# A nanobody against a DUF7662 domain

The binder covers a surface of helices and loops that mixes exposed hydrophobic side chains with basic and acidic patches. This surface belongs to a DUF7662 domain-containing protein from unclassified Acidobacteriota.

Target sequence: MTMPASSLFAMPAEFRSLYKYLHDRYADTVVLTFTEMEDLLGFALPDVARVEQAWWANADPDSPSPQSLSWMQADRTATPRLPAQVVVFERTSD

Starting nanobody: DVQLVESGGGLVQPGGSLRLSCAASESRFHRYFMAWYRQGPGEQRELVAVILRGGSTQYADSVKGRFTISRDNAKNMVYLLMSNLRPEDTAVYYCNRLFSDPWGQGTQVTVSS

Numbering is sequential along each chain and follows no antibody scheme. Of the nanobody's binding loops, CDR1 starts near target Q73, D75 and D94, CDR2 near target L8, F9, P61 and D62, and CDR3 against the helix bearing target R16, Y19 and K20.

All structures and effects on binding are computed, not measured. Each trial makes substitutions in the reference, the best design so far, and is compared with it.

## Trial 1

F99->R replaces a CDR3 ring resting against target M11, R16, Y19, L69 and Q73. The variant is a poorer predicted binder, with no reliable placement on the target. A positive charge probably suits this partly hydrophobic site badly, especially beside target R16.

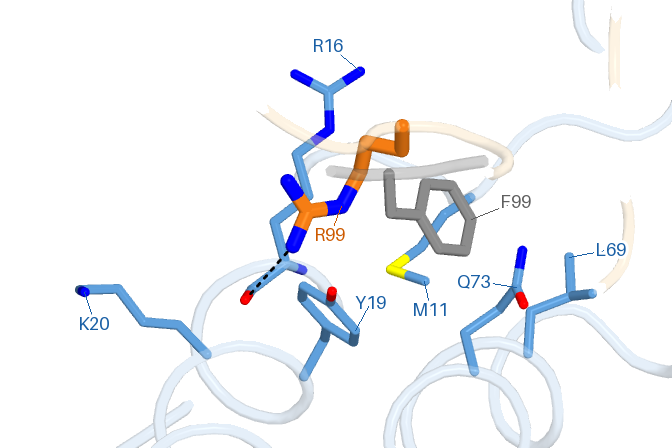
F99->R, old side chain in gray and new in orange, with target M11, R16, Y19 and L69 in blue. Each close-up shows one of several predicted models, with close polar atoms joined by dashes; the text follows the consensus of the predictions, so the two can differ.

## Trial 2

In F33->T/Q58->E, the phenylalanine contacts target P61, P64, L69 and Q73. The glutamine touches target A5, L8 and F9, hydrogen bonding to the A5 backbone. The pair ranks higher and becomes the reference.

T33 gives up the ring's packing but keeps a backbone hydrogen bond to target Q73. E58 still lies against target L8 and F9, and now bonds to target S7 and the L8 backbone. Its carboxylate, a good hydrogen bond acceptor, may anchor this segment, though neither substitution is tested alone.

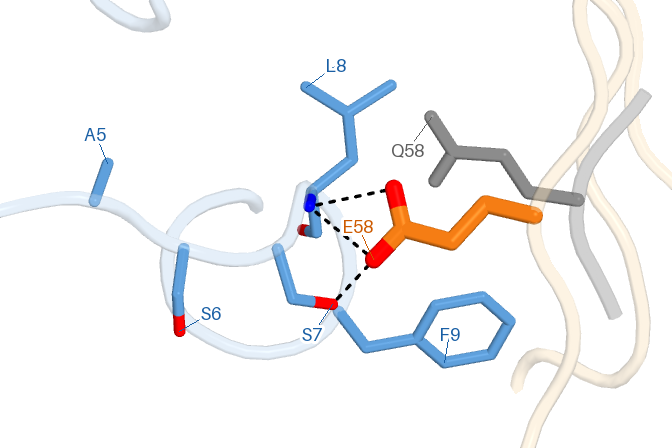
Q58->E beside target A5, S7, L8 and F9.

## Trial 3

Y59->T/R97->K/F99->A changes a tyrosine grazing target F9, an arginine bonded to target Y19 and the Q73 backbone, and the ring lying among target F15, R16, Y19, L69, S70 and Q73. This design is predicted to bind better, and all three substitutions carry forward.

T59 remains peripheral, while K97 rests on target Y19 and keeps the Q73 bond. A99 contacts target M11 and Y19, and its backbone bonds to target R16. Binder L98 gains contact with target M11 and P12. The small alanine may let CDR3 settle differently, but its share cannot be isolated.

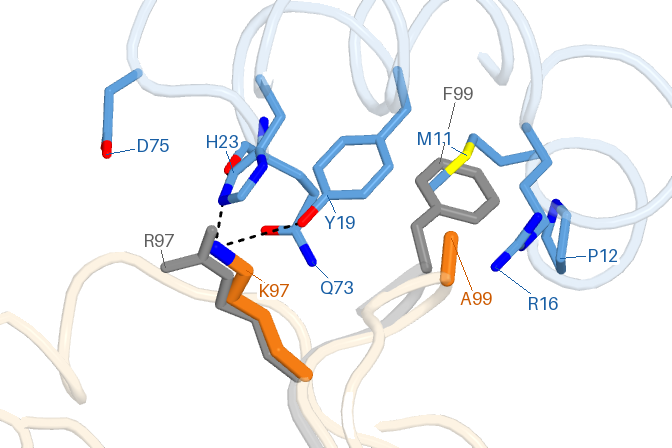
F99->A and R97->K among target M11, R16, Y19 and Q73.

## Trial 4

T33->I/T59->Y/K97->R alters the threonine whose backbone bonds to target Q73, and restores the earlier residues beside target F9 and Y19. It comes out far behind in the prediction, without a dependable pose. Earlier designs accommodate Y59 and R97, so the trouble may be I33 or their new pairing with A99.

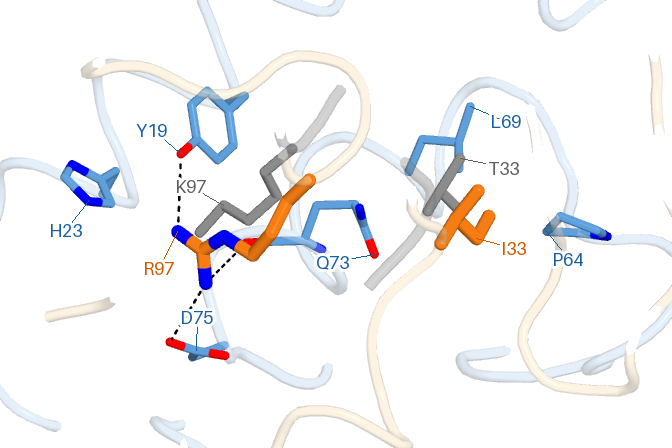
K97->R and T33->I near target Y19, P64, L69 and Q73.

## Trial 5

T33->I/E58->F changes the same threonine at target Q73, along with the glutamate bonded to target S7 and L8. The variant ranks far lower, and its placement is uncertain. Phenylalanine cannot make glutamate's side-chain hydrogen bonds, a plausible cost, although I33 may contribute.

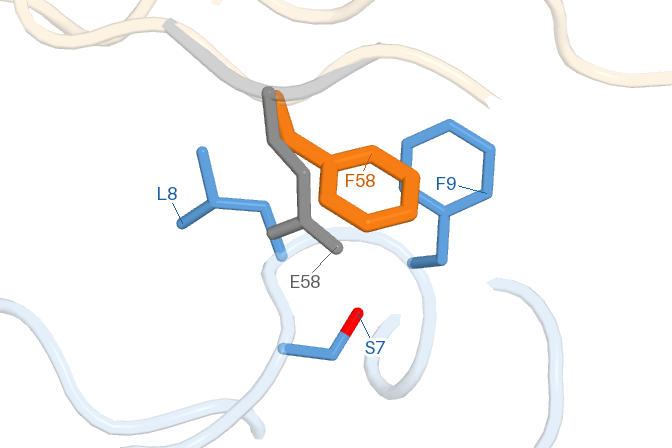
E58->F, overlaid on the reference pose, with target S7, L8 and F9.

## Trial 6

R28->K/Y32->R/L52->I involves an arginine salt-bridged to target D75 and D94, a tyrosine bonded to target D75, and a leucine against target L8, D62 and P64. The result is a much poorer predicted binder whose contacts cannot be trusted. Positive charge near acidic residues may be no replacement for side-chain fit.

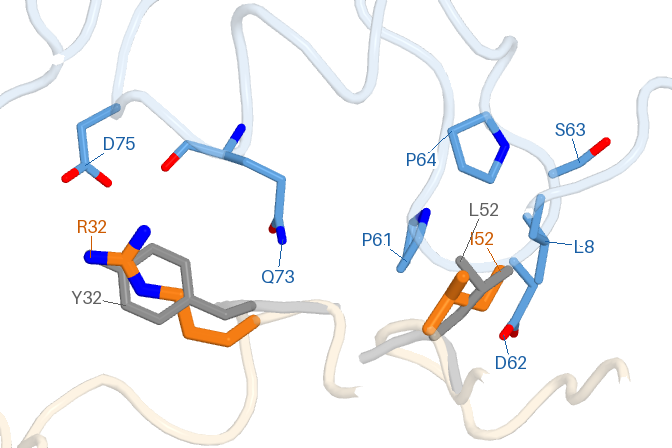
L52->I and Y32->R, overlaid on the reference pose, with target L8, D62, P64 and D75.

## Trial 7

In T57->I/E58->T/S100->E, T57 only brushes target L8 and S100 target Y19, whereas E58 bonds to target S7 and L8. The design falls far behind in the prediction, with no clear pose. Threonine may be too short to reach glutamate's partners, though the other substitutions could also matter.

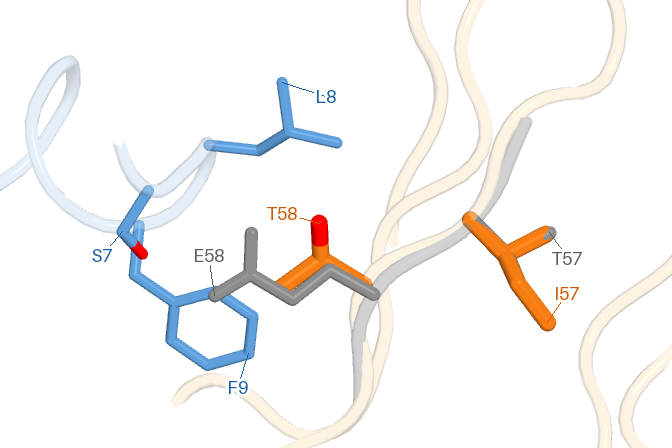
E58->T and T57->I, overlaid on the reference pose, with target S7, L8 and F9.

## Trial 8

L98->T shortens a side chain lying on target M11 and P12, at a position whose backbone bonds to target Q73. This substitution alone ranks far lower and leaves the complex poorly defined. Methionine and proline offer a nonpolar surface that leucine probably covers better than small, polar threonine.

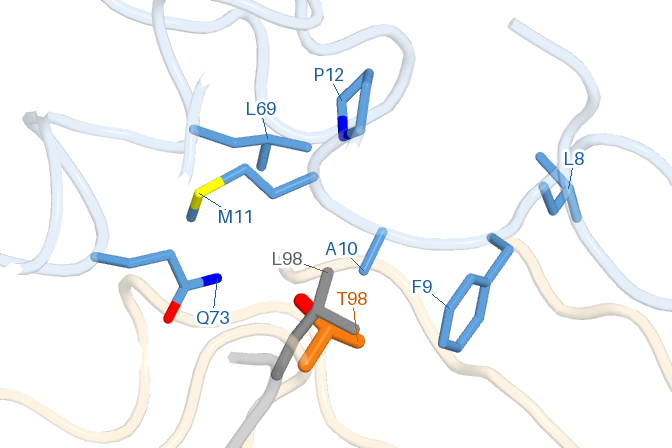
L98->T facing target M11, P12 and Q73.

## Trial 9

S56->T/E58->F replaces a serine skimming target D62 and the glutamate at target S7, L8 and F9. It is predicted to bind much worse, with no convincing pose. F58 is shared with trial 5, making it the likelier cause.

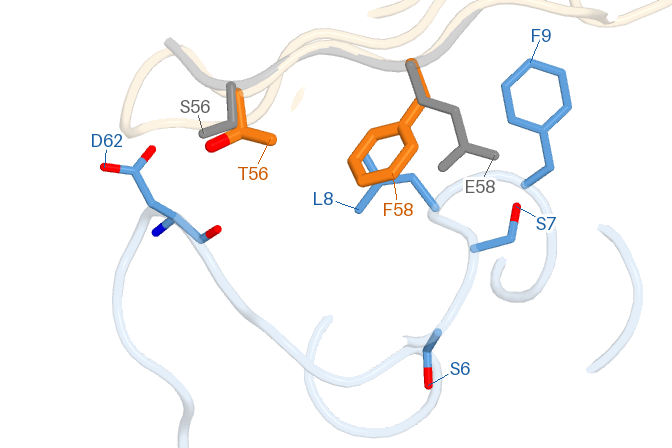
E58->F and S56->T, overlaid on the reference pose, with target S7, L8, F9 and D62.

## Trial 10

R28->N/S100->I exchanges the arginine paired with target D75 and D94 and the serine at the edge of target Y19. The pair ranks far lower and cannot be placed reliably. Neutral asparagine cannot form salt bridges, and isoleucine may crowd CDR3; either could explain the drop.

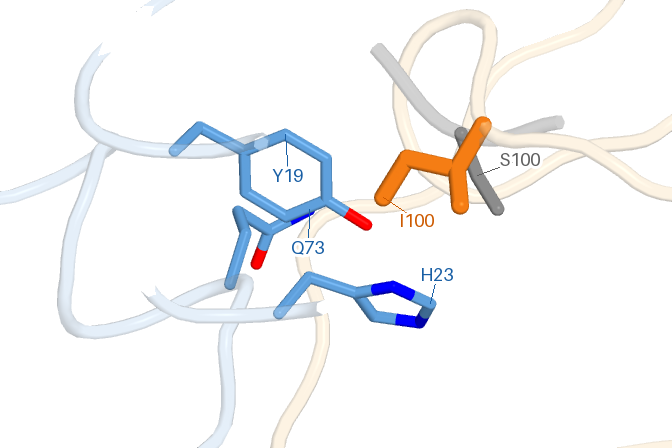
S100->I near target Y19, H23 and Q73.

## Trial 11

L52->I/E58->M alters the leucine against target L8, D62 and P64 and the glutamate bonded to target S7 and L8. The prediction puts it far behind, with uncertain contacts. Methionine offers length without a carboxylate, which may be insufficient, and isoleucine's branching could add a cost.

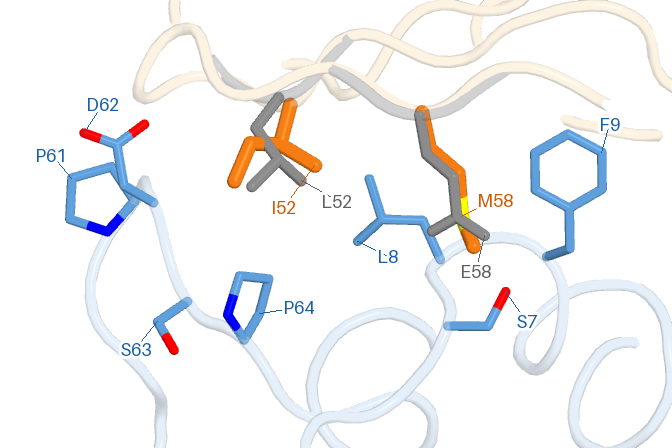
E58->M and L52->I, overlaid on the reference pose, with target S7, L8, D62 and P64.

## Trial 12

L52->T puts a smaller, polar residue in place of the leucine touching target L8, D62 and P64. It is a better predicted binder and becomes the reference.

T52 keeps contact with target L8 and P64 and adds a hydrogen bond to the target P61 backbone. Nearby, binder G54 and S56 gain bonds to the backbone of target P61 and D62, respectively. Threonine's methyl group probably preserves some packing while its hydroxyl helps draw the loops together.

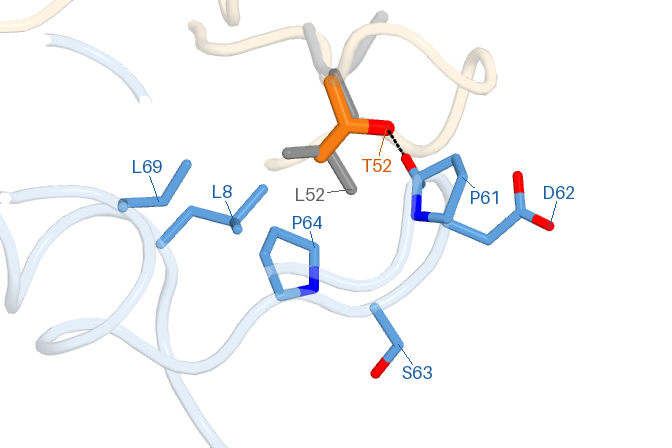
L52->T among target L8, P61, D62 and P64.

## Trial 13

E58->G removes the side chain that lies along target S7, L8 and F9 and bonds to the first two. The variant ranks far lower, lacking a credible pose. This isolated change suggests that the glutamate's contacts matter, although glycine may also loosen the binder's backbone.

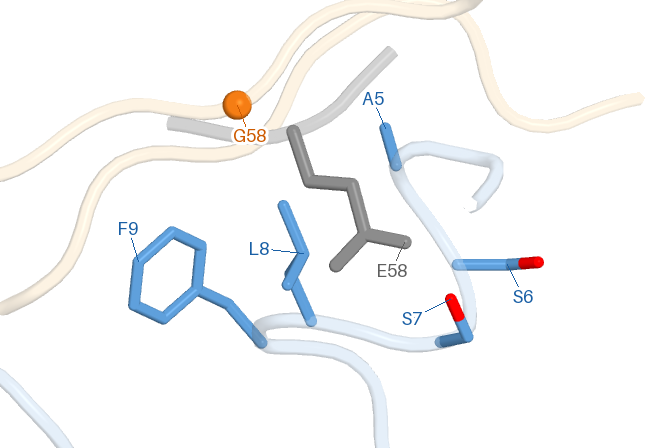
E58->G beside target S7, L8 and F9.

## Trial 14

V50->W/E58->L changes two residues that both rest on target L8 and F9. Predicted binding is much worse, and the arrangement is unresolved. Tryptophan may overfill valine's space, while leucine lacks glutamate's hydrogen bond acceptors.

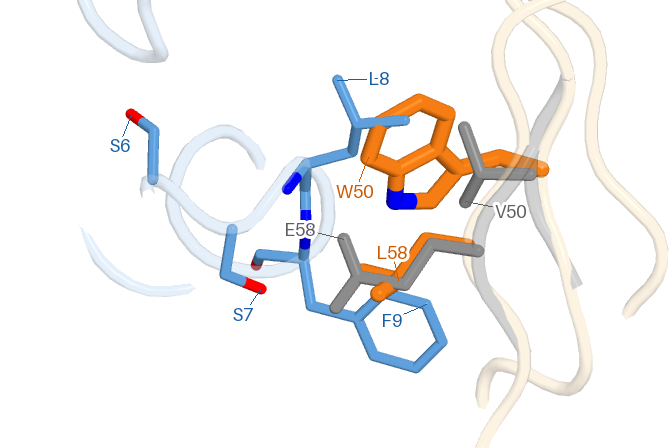
E58->L and V50->W, overlaid on the reference pose, with target S7, L8 and F9.

## Trial 15

S56->H replaces a serine that now touches target D62 and bonds to its backbone. The variant ranks about level, so the reference keeps serine. H56 retains the contact without the hydrogen bond, suggesting that this bond is dispensable or that the ring compensates.

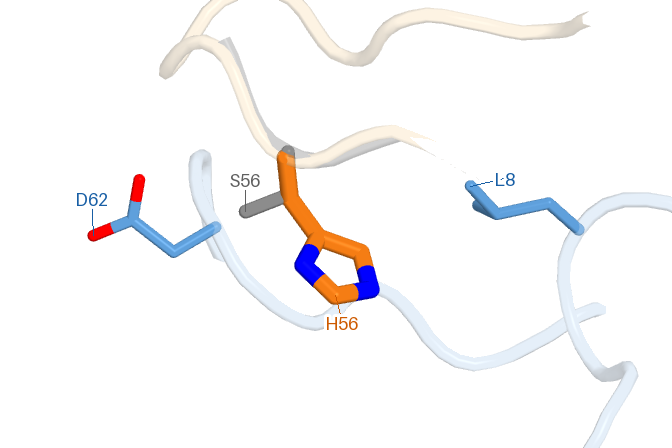
S56->H near target L8 and D62.

## Trial 16

R31->L/S100->Q swaps an arginine salt-bridged to target D94 and a serine lightly touching target R16 and Y19. It is a far poorer predicted binder, with no trustworthy pose. Losing the charge pair is a plausible reason, but Q100 cannot be excluded.

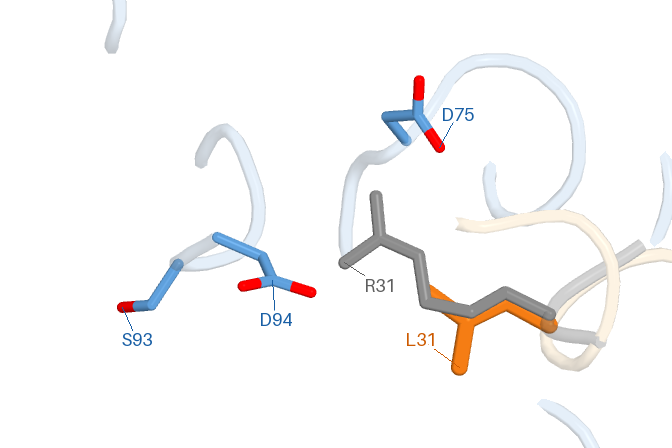
R31->L near target D75, S93 and D94.

## Trial 17

In R28->G/A99->I/D101->R, the arginine pairs with target D94, the alanine sits against target M11 and Y19, and the aspartate pairs with target R16 and K20. The design ranks far lower and has no settled placement. Lost salt bridges and repulsion between binder R101 and the basic helix could both contribute.

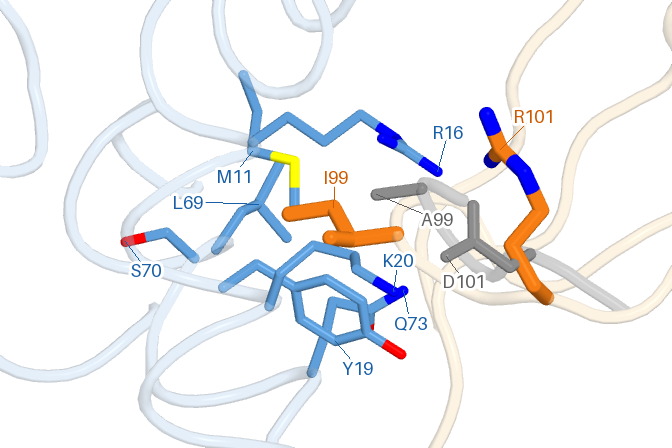
A99->I and D101->R, overlaid on the reference pose, with target M11, R16, Y19 and K20.

## Trial 18

T59->D/D101->H changes the threonine grazing target F9 and the aspartate paired with target R16 and K20. It comes out far behind in the prediction.

D59 stays marginal, and H101 makes no consistent contact. Binder K97 loses its packing against target Y19, while A99 loses target M11 and its bond to target R16. This suggests that the salt bridges of D101 help hold much of CDR3 in place.

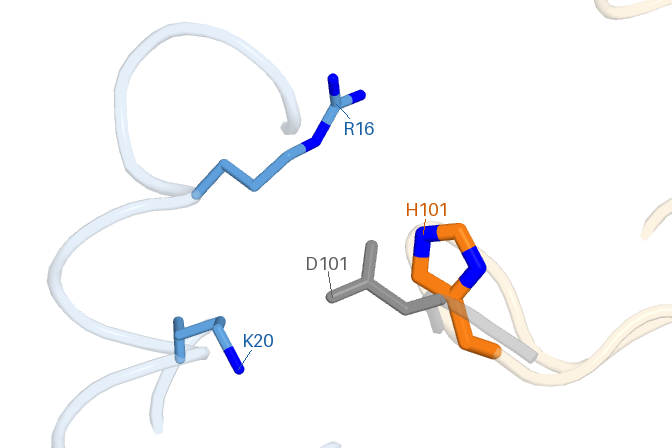
D101->H facing target R16 and K20.

## Trial 19

G54->H/S56->V/E58->Y replaces CDR2 residues bonded, in order, to target P61, D62, and S7 with L8. The variant is predicted to bind far worse, and its contacts are indeterminate. Histidine may strain a turn suited to glycine, while the other substitutions remove serine's hydroxyl and glutamate's carboxylate.

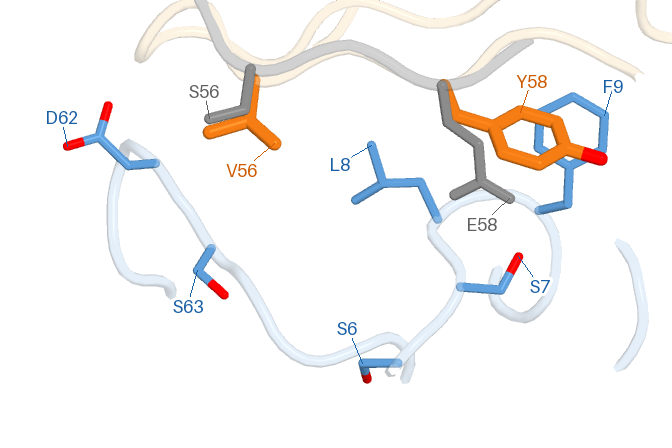
E58->Y and S56->V, overlaid on the reference pose, with target S7, L8, F9 and D62.

## The final design

The best design comes from trial 12 and carries F33->T/L52->T/Q58->E/Y59->T/R97->K/F99->A. It ranks far higher than the start, and its interface is predicted with moderate confidence.

Final sequence: DVQLVESGGGLVQPGGSLRLSCAASESRFHRYTMAWYRQGPGEQRELVAVITRGGSTETADSVKGRFTISRDNAKNMVYLLMSNLRPEDTAVYYCNKLASDPWGQGTQVTVSS

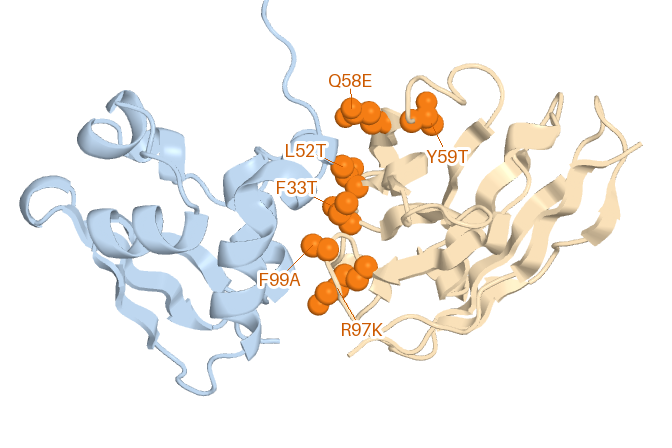
The final complex, target in pale blue and binder in pale orange, with side chains that differ from the start as orange spheres.

## What this target wants

In CDR2, the predictions favor side chains that combine packing with hydrogen bonding: glutamate at 58 against target S7, L8 and F9, and threonine at 52 beside target L8, P61 and P64. In CDR3, they favor hydrophobic leucine at 98 over target M11 and P12. Single substitutions support each of these choices.

Evidence from combined substitutions is less direct. It points to an acidic residue at 101 for target R16 and K20, arginines at 28 and 31 for target D94, and tyrosine at 32 for target D75. Small residues at 33 and 99 and lysine at 97 accompany predicted gains.

The predictions argue against arginine at 99, threonine at 98, glycine or hydrophobic replacements at 58, and removing salt bridges. Position 56 tolerates histidine, but light contact alone does not show that a position is free to vary: every design altered at 100 ranks far lower, though always alongside other substitutions.